An exposed phenylalanine on a β-strand marks this site on 6-phosphogluconolactonase from Sphingobacterium. Acidic residues and a lysine-bearing loop lie around it, and the binder that covers it is a helical minibinder of 76 residues.

Target sequence: MKKAFIYLMTFLPFASIAQQIPMFVGTYTNKTESKGIYIYNFDTKTGEASLIGTQESKDPSFLARNNNFIYAVNELPNQEGTVSAYSFKDGKLTFLNSLPTGGESPCFVEVHPKGNLLAVANYTGGSAALFELETNGVLNKRSRLIQHEGKGVDPVRQEKPHIHSTFFSSKGDRLYIQDLGLDQISVFPVNKSGSAYSLAEEPEDFFTPAGGGPRHIVFDKKEKFLYVVLEMTGQVASYKKEGDDWMYQNTYEINPEGFKGQNGGADIKISADGKFLYATNRGDANTIATFAVEKDGALNKLSNTSVKGRGPRNFNLSPDGKYLLVANQYTNNIVLFNRDTKTGLLTDTGKEIKVPAPVCIIF

Starting binder: MKELISEKEFEEVLELAKEVFTEEDYQAFKKFIEESDEKGIEFTADELLKIFLALYLTPNEHKKYYRKYKKFKKEQ

Predicted structure:
């Protein structure tokens, strides 16, 4: 009785905290060896992952999760782009349905934090699509298509709108739309009427440095500061909230001093404690930069770390923040780093996952 | 219609620029328009303003002036 009770008490907390958790990897399948979405068991204590399944899907390059539902874009050209819904149970994805996104090359998907709305970015199409979700996770209908118009300062990359991401605020009361082609971030209020969510008719816009090409964003925990990775220049721009406005503060280099190659700023994340920010640059850089986040929102660059591959399009922190995983699209590897939670610094574990064209890691 | 800048839309963009720009920035904007026209580059009124604001202003100044422009157009 006493020994069984003590064992049960110590075992229950560890078993319920999930040493093994699912990890989902989005990939490009066109002209690669990838089959679609790869599903791993991730060990939160060691950072190691073991493959437990695959789900066939065409170019499922970006994923979002809402409880036991997984959403993937199918990044297809020529108005063939879709978003697909799956349920997850017992290590397996089950297809629910798929809908056209109404634009070309959907490259980003996110679920509203309250669950009834989903946003997709159409890169080539220069549009963002909103979908209603049913409580069973099924995509209901496209409730809105936001079409951007205009040009930016770069006649090649900014010849038209290129919406790259659609982020909800943590409360779900705002949608942030990043347009690489326009150097623009559009902020839509999200209204609630009963259980339904909808966007306001008009956004408020703010701008990123000319020719930078905003891609993805992160907020600090209180959403007083916003950081955007600039794809075309390999930089991070910072903003401070003042009333309902986002006021530009500074631009920071991802690359080490003296870098002279092609940029491809890609992903940006902030640690759960808000103390450290990470950004990747592709192209000729293939680096991840670590920044300390100061109290006033300023960034202090601490290091550049090789991603041990090429094309670090995406990365993520493990849920407890002890590991950081970088998906290298062109070298078919996900590289595991130890993350020092006090210093933010990354050290190479020497471990990697071999998987074709990995471009999105979610838990 | 391609929504190319009309004489009336061009005048409206110039009036905004005169209202909010320094003389130096206003002359730079006029020169930008002339050089774009000489190169045969066609812009809508909105594109012309956004590109100029991006090239010559900080992001905060860009936001400020573009907000005024949007308000001006909405009140037409």
């Amino acid at each position: 009785m006493k020994k069984a009770f003590i064992y049960l008490m110590t075992f229950l907390p560890f078993a319920s905290i999930a040493q093994q958790i699912p990890m989902f990897v989005g990939t490009y399948t066109n002209k690669t060896e990838s089959k679609g979405i790869y599903i791993y068991n991730f060990d939160t204590k060691t950072g190691e992952a073991s493959l437990i399944g695959t789900q066939e899907s065409k170019d499922p390059s970006f994923l979002a999760r809402n409880n036991n539902f997984i959403y993937a874009v199918n990044e297809l050209p020529n108005q063939e782009g879709t978003v697909s819904a799956y349920s997850f149970k017992d290590g397996k994805l089950t297809f629910l349905n798929s809908l056209p996104t109404g634009g070309e090359s959907p490259c980003f998907v996110e679920v509203h934090p309250k669950g009834n709305l989903l946003a997709v970015a159409n890169y080539t199409g220069g549009s963002a699509a909103l979908f209603e979700l049913e409580t069973n996770g099924v995509l209901n209908k496209r409730s809105r298509l936001i079409q951007h118009e205009g040009k930016g300062v770069d006649p090649v990359r900014q010849e038209k709108p290129h919406i790259h991401s659609t982020f909800f605020s943590s409360k779900g009361d705002r949608l942030y739309i990043q347009d690489l082609g326009l150097d623009q971030i559009s902020v839509f209020p999200v209204n609630k009427s009963g259980s339904a969510y909808s966007l306001a008719e008009e956004p408020e816009d703010f701008f990123t440095p000319a020719g930078g090409g905003p891609r993805h964003i992160v907020f600090d925990k209180k959403e007083k500061f916003l950081y955007v990775v600039l794809e075309m220049t390999g930089q991070v721009a910072s903003y401070k909230k003042e009333g309902d406005d986002w006021m530009y503060q500074n631009t920071y280099e991802i690359n080490p001093e003296g870098f002279k190659g092609q940029n491809g700023g890609a992903d940006i994340k902030i640690s759960a404690d808000g103390k450290f920010l990470y950004a990747t640059n592709r192209g000729d850089a293939n680096t991840i930069a670590t920044f300390a986040v100061e109290k006033d929102g300023a960034l202090n660059k601490l290091s550049n770390t090789s991603v041990k591959g090429r094309g670090p399009r995406n990365f993520n922190l493990s849920p407890d923040g002890k590991y950081l995983l970088v998906a290298n699209q062109y070298t078919n590897n996900i590289v595991l780093f130890n993350r020092d939670t006090k210093t933010g610094l990354l050290t190479d574990t020497g471990k990697e996952i071999k998987v074709p064209a990995p471009v999105c890691i979610i838990f | 219609m391609k929504e190319l800048i009309s004489e009336k839309e061009f005048e409206e963009v110039l009036e905004l620029a005169k209202e909010v720009f320094t003389e130096e920035d206003y002359q730079a904007f006029k020169k930008f328009i002339e050089e774009s026209d000489e190169k045969g580059i066609e812009f809508t009124a909105d594109e012309l303003l956004k590109i100029f604001l991006a090239l010559y202003l900080t992001p905060n100044e860009h936001k400020k002036y573009y907000r005024k422009y949007k308000k001006f157009k909405k009140e037409q």

Nothing here has been tested in the lab: the structures and all effects on binding are model predictions.

At the start, binder helix 3 meets the target loop holding Lys151 and Val153, while helix 4 lies across the strands holding Phe207, Asp245 and Tyr248. Residues numbered 150 and above are the target's, and all others named here are the binder's. Each mutant is compared with the parent, the best design up to that point.

## Mutant 1: F21L/L49A

F21L/L49A is predicted to improve binding. Neither loop position 21 nor position 49 in helix 3 has a lasting contact with the target, before or after. Elsewhere, the Glu42 backbone gains a hydrogen bond to target Lys151, Phe43 settles against that lysine, and Ile51 meets Gly152. The smaller side chains may let the binder sit closer to this loop, though their effects cannot be separated. Both are carried forward.

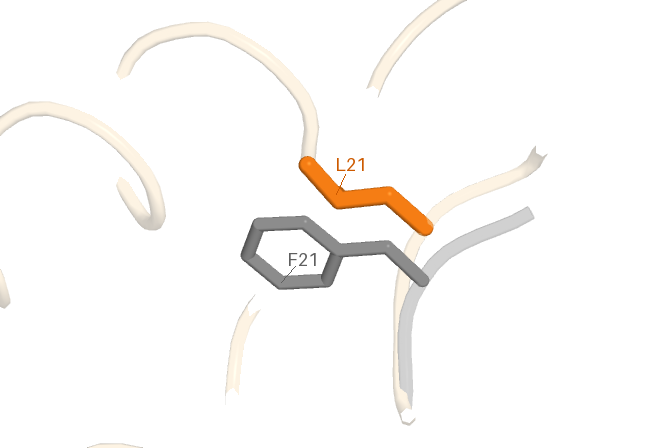
F21L, with the old binder overlaid on the new pose, the old side chain gray and the new one orange; target residues, blue in close-ups, are too distant to appear here. Each close-up shows one of several predicted models, with close polar atoms joined by dashes; the description keeps to bonds found in a majority of the models.

## Mutant 2: K30L/F32Y

With K30L/F32Y in helix 2, predicted affinity increases. Position 30 stays clear of the target, Tyr32 only grazes Val153, and binder Lys2 comes near the like-charged Lys151. These contacts do little to explain the gain. The double mutant becomes the parent.

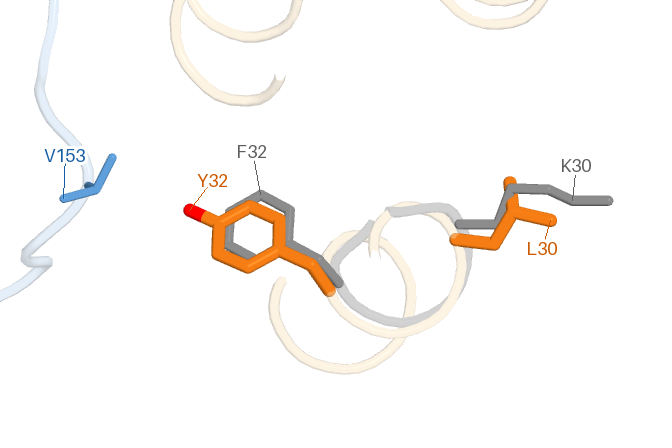
K30L/F32Y, with target Val153.

## Mutant 3: F43Q/L55K

Predicted binding is greatly reduced by F43Q/L55K. In the parent, loop residue Phe43 rests against target Lys151, and Leu55 in helix 3 against Val153. Gln43 hardly reaches its partner, and Lys55 has no stable contact. The Lys50 hydrogen bond to Gln184 and the Ile51 contact with Gly152 also disappear. Polar side chains probably cover the nonpolar parts of this loop poorly. The parent is kept.

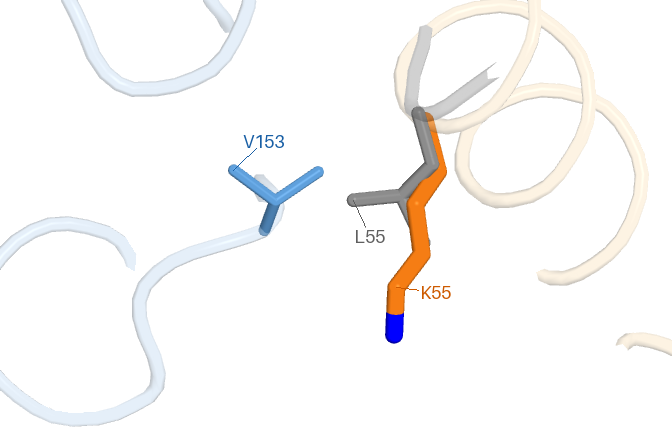
L55K, with target Val153.

## Mutant 4: H62F/K63E

H62F/K63E, in helix 4, is predicted to be strongly deleterious and is dropped. Phe62 lies against target Phe207 as histidine does. Glu63 still touches Phe206 and Phe207 and adds a hydrogen bond to the Phe207 backbone, but the salt bridge to Asp245 is gone. A carboxylate may be unwelcome on this acidic surface, although Phe62 could share the blame.

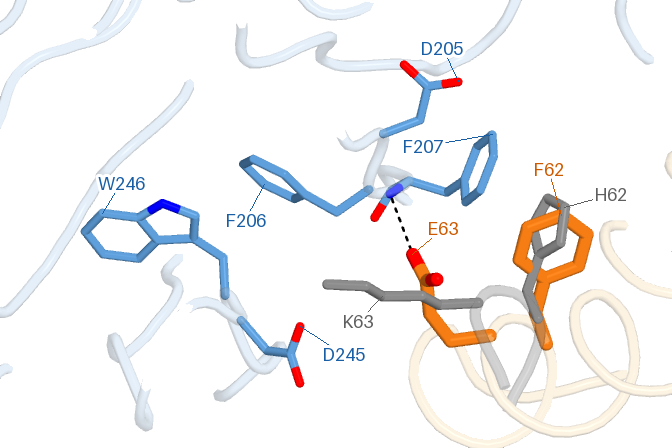
H62F/K63E, with target Asp205, Phe206, Phe207, Asp245 and Trp246.

## Mutant 5: K63A

K63A leaves predicted binding essentially unchanged. Alanine keeps the contact with target Phe207 while giving up Phe206 and the Asp245 salt bridge. That bridge therefore seems to add little, as is common for ion pairs exposed to water, and its loss alone is unlikely to explain mutant 4. The parent retains Lys63.

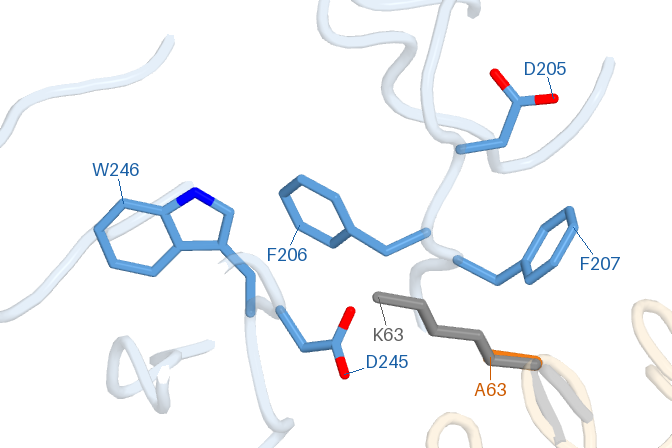
K63A, with target Asp205, Phe206, Phe207, Asp245 and Trp246.

## Mutant 6: F43V

Predicted affinity is lower with F43V. Valine only brushes target Lys151, the parent's salt bridge from Glu47 to that lysine is lost, and Ile51 leaves Gly152. Being nonpolar is apparently not enough: the broad ring may hold the lysine in place for its other partners, which neither valine nor glutamine seems suited to do. Phe43 stays.

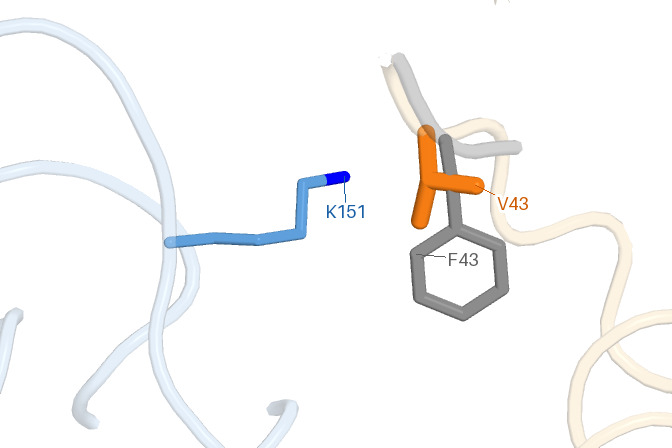
F43V, with target Lys151.

## Mutant 7: H62W/K63L

H62W/K63L is predicted to be about neutral. Trp62 keeps the contact with target Phe207 and extends to Asp183. Leu63 covers Phe206 and Phe207 much as the lysine's carbon chain does, without a salt bridge. The charge again looks dispensable, though opposing effects of the two replacements could cancel. Neither is adopted.

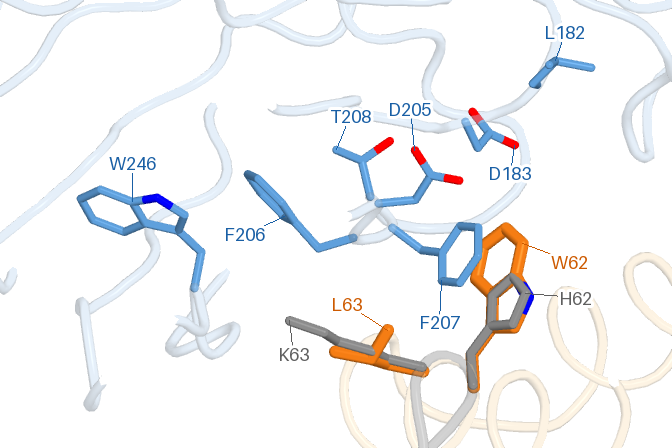
H62W/K63L, with target residues including Asp183, Phe206 and Phe207.

## Mutant 8: P59I

With P59I, early in helix 4, predicted affinity decreases sharply. Isoleucine touches the same target residues as proline, Pro209 and Tyr248, but binder Lys63 loses contact with Phe207. The contacts change little for so large an effect. Proline's rigid ring suits the start of a helix and may set how this one lies on the strands. The parent stands.

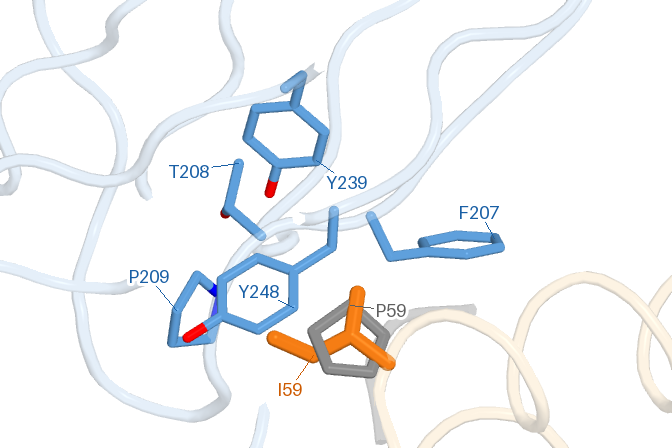
P59I, with target Phe207, Thr208, Pro209, Tyr239 and Tyr248.

## Mutant 9: Y66N

Y66N, in helix 4, is predicted to impair binding and is not kept. Asparagine still reaches target Phe207, and Lys63 gains a hydrogen bond to the Asp205 backbone, but Lys50 loses its bond to Gln184. A small amide is probably a poorer partner for Phe207 than an aromatic ring.

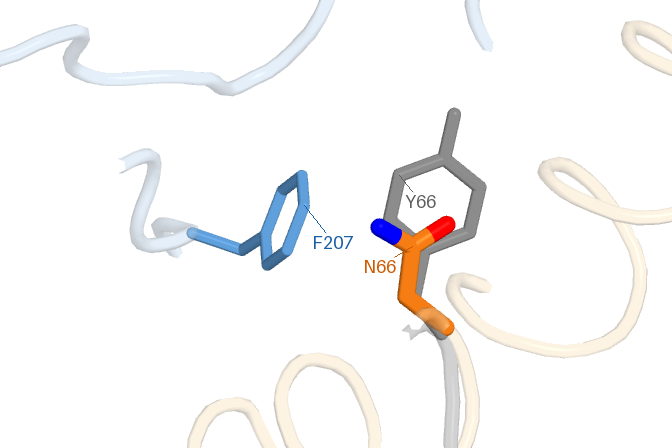
Y66N, with target Phe207.

## Mutant 10: V13L/A54H

For V13L/A54H, predicted binding is reduced. Position 13 in helix 1 has no lasting target contact in either form. In helix 3, Ala54 only skims Val153 and Ala210, whereas histidine presses against Asp183 and Ala210 and hydrogen-bonds to the backbones of Asp183 and Thr208. Burying a bulky polar ring may cost more than these bonds return, or Leu13 may disturb the binder's fold. Both are discarded.

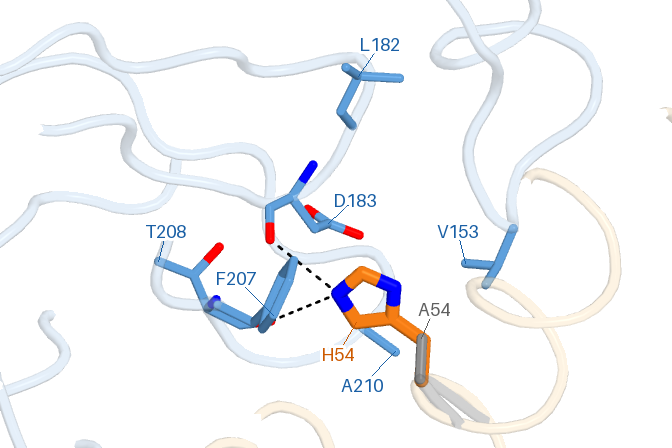
A54H, with target residues including Val153, Asp183, Thr208 and Ala210.

## Mutant 11: Y66Q

Y66Q lowers predicted affinity. Like tyrosine, glutamine contacts target Phe207, and no other contact changes. Amides of two lengths have now fallen short, which suggests that the ring's flat surface matters more than reach. Tyr66 remains.

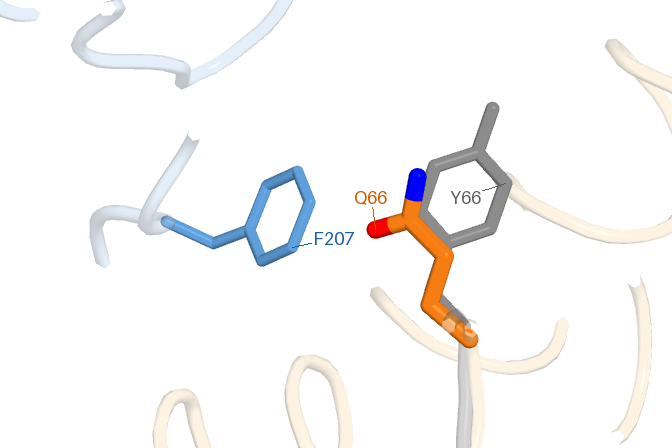
Y66Q, with target Phe207.

## Mutant 12: K63I/Y65F

K63I/Y65F is predicted to impair binding severely. Ile63 retains only target Phe207, and position 65, also in helix 4, stays off the interface. Across the site, Glu42 and Phe43 both lose hold of Lys151. Alanine at 63 sheds the same local contacts harmlessly, so the cause may be a shift in the binder, brought on by β-branched isoleucine in a helix or by the missing Tyr65 hydroxyl. The parent is kept.

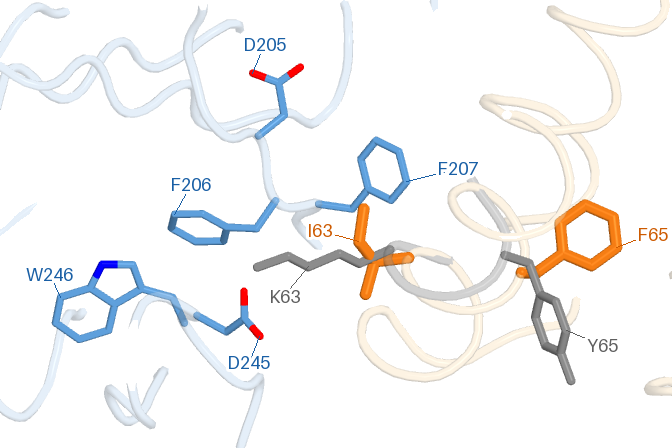
K63I/Y65F, with target Asp205, Phe206, Phe207, Asp245 and Trp246.

## Mutant 13: F52M

Predicted binding is improved by F52M in helix 3. Neither side chain engages the target, but nearby Lys50 now leans on target Phe207. Flexible methionine may let the helix seat itself more comfortably. This mutant becomes the parent.

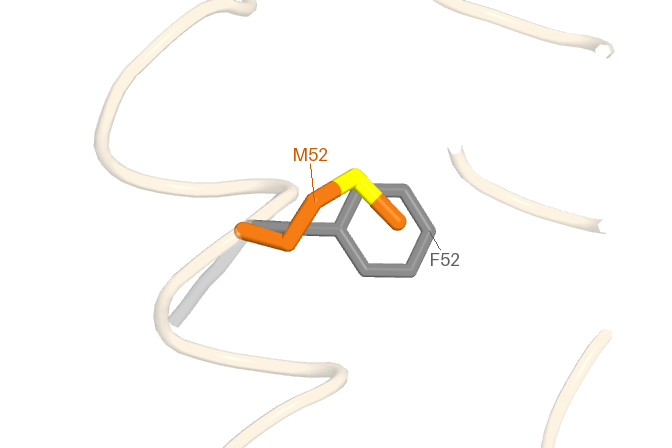
F52M, with no target residue near enough to be drawn.

## Mutant 14: P59A

P59A is predicted to be deleterious. Alanine keeps target Tyr248 but loses Pro209, while Lys63 gains a hydrogen bond to the Trp246 backbone. With both a smaller and a larger side chain faring worse, proline's shape and backbone constraint are the likely assets. Pro59 is retained.

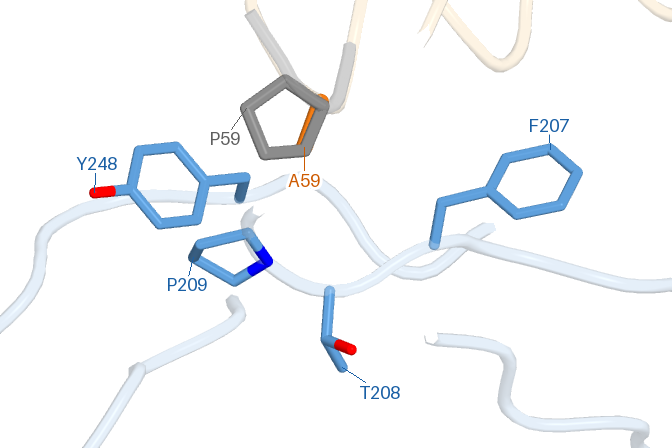
P59A, with target Phe207, Thr208, Pro209 and Tyr248.

## Mutant 15: E47K/K50E

Predicted affinity is far lower with E47K/K50E, a charge swap in helix 3. Glu47 touches target Gly150 and forms a salt bridge with Lys151, whereas Lys47 puts a positive charge beside that lysine. Glu50 keeps neither the Gln184 hydrogen bond nor the Phe207 contact. Glu42, Phe43 and Ile51 also let go of Lys151. Repulsion plausibly unsettles the whole cluster, though the losses at 50 may matter as much. The swap is rejected.

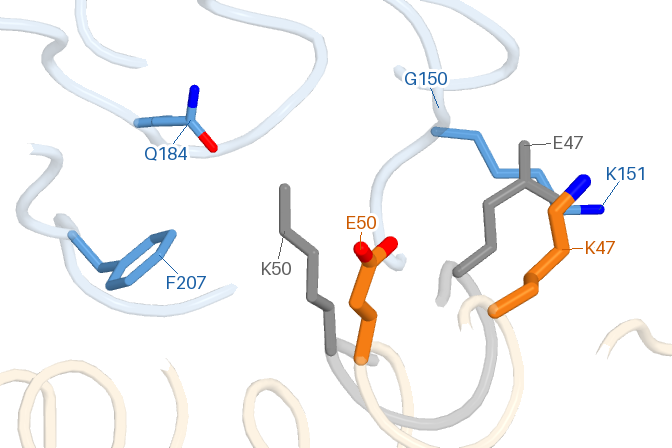
E47K/K50E, with target Gly150, Lys151, Gln184 and Phe207.

## Mutant 16: I51N/A54L

I51N/A54L, also in helix 3, brings a large decrease in predicted affinity. Ile51 spans target Lys151, Gly152 and Val153; asparagine keeps Val153 and hydrogen-bonds to the Gly152 backbone. Leu54 reaches Val153, Asp183 and Phe207, well beyond alanine's light contacts, and Lys50 gains a bond to the Leu182 backbone. Meanwhile Pro59 loses Pro209, and Lys63 loses Phe206 and Phe207. Bulk at 54 may pry helix 4 away, but neither replacement is tested alone. The parent stands.

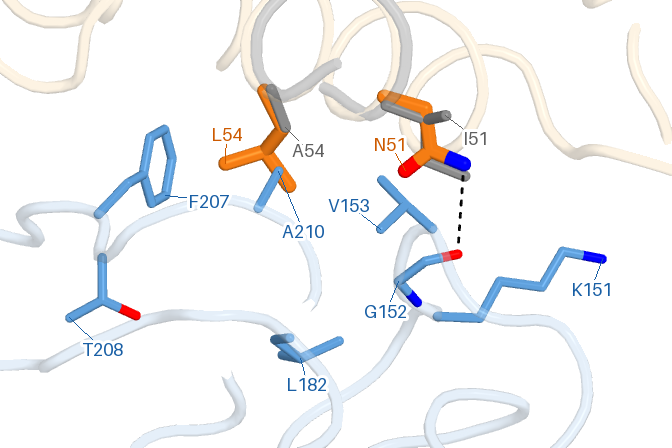
I51N/A54L, with target residues including Lys151, Gly152, Val153 and Phe207.

## The resulting design

The best design is mutant 13, which carries F21L/K30L/F32Y/L49A/F52M. Its predicted binding is greatly improved over the start, and its interface is modelled with confidence.

Final binder: MKELISEKEFEEVLELAKEVLTEEDYQAFLKYIEESDEKGIEFTADELAKIMLALYLTPNEHKKYYRKYKKFKKEQ

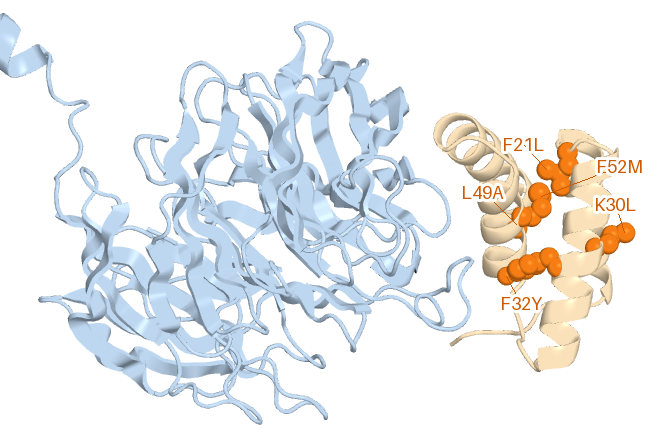
The final complex, with the target pale blue, the binder pale orange and the side chains that differ from the start as orange spheres.

At the target's Lys151 loop, the predictions favor an aromatic ring at binder position 43. On the evidence of paired replacements, they also favor an acid at 47, nonpolar side chains at 51 and 55 against Val153, a lysine at 50 reaching Gln184 and Phe207, and a small residue at 54. Along the strands, they favor proline at 59 against Pro209 and Tyr248, and an aromatic ring at 66 against Phe207. Position 63 can do without its salt bridge. Asn60 and Arg67 also contact the strands, but their importance is untested.

The predictions argue against a positive charge at 47, polar replacements over the loop, bulk at 54 and amides at 66, and more tentatively against glutamate or isoleucine at 63. Extra hydrogen bonds are no guarantee of a gain. All the retained replacements have little or no target contact, which suggests keeping the contact residues and tuning the positions that support them.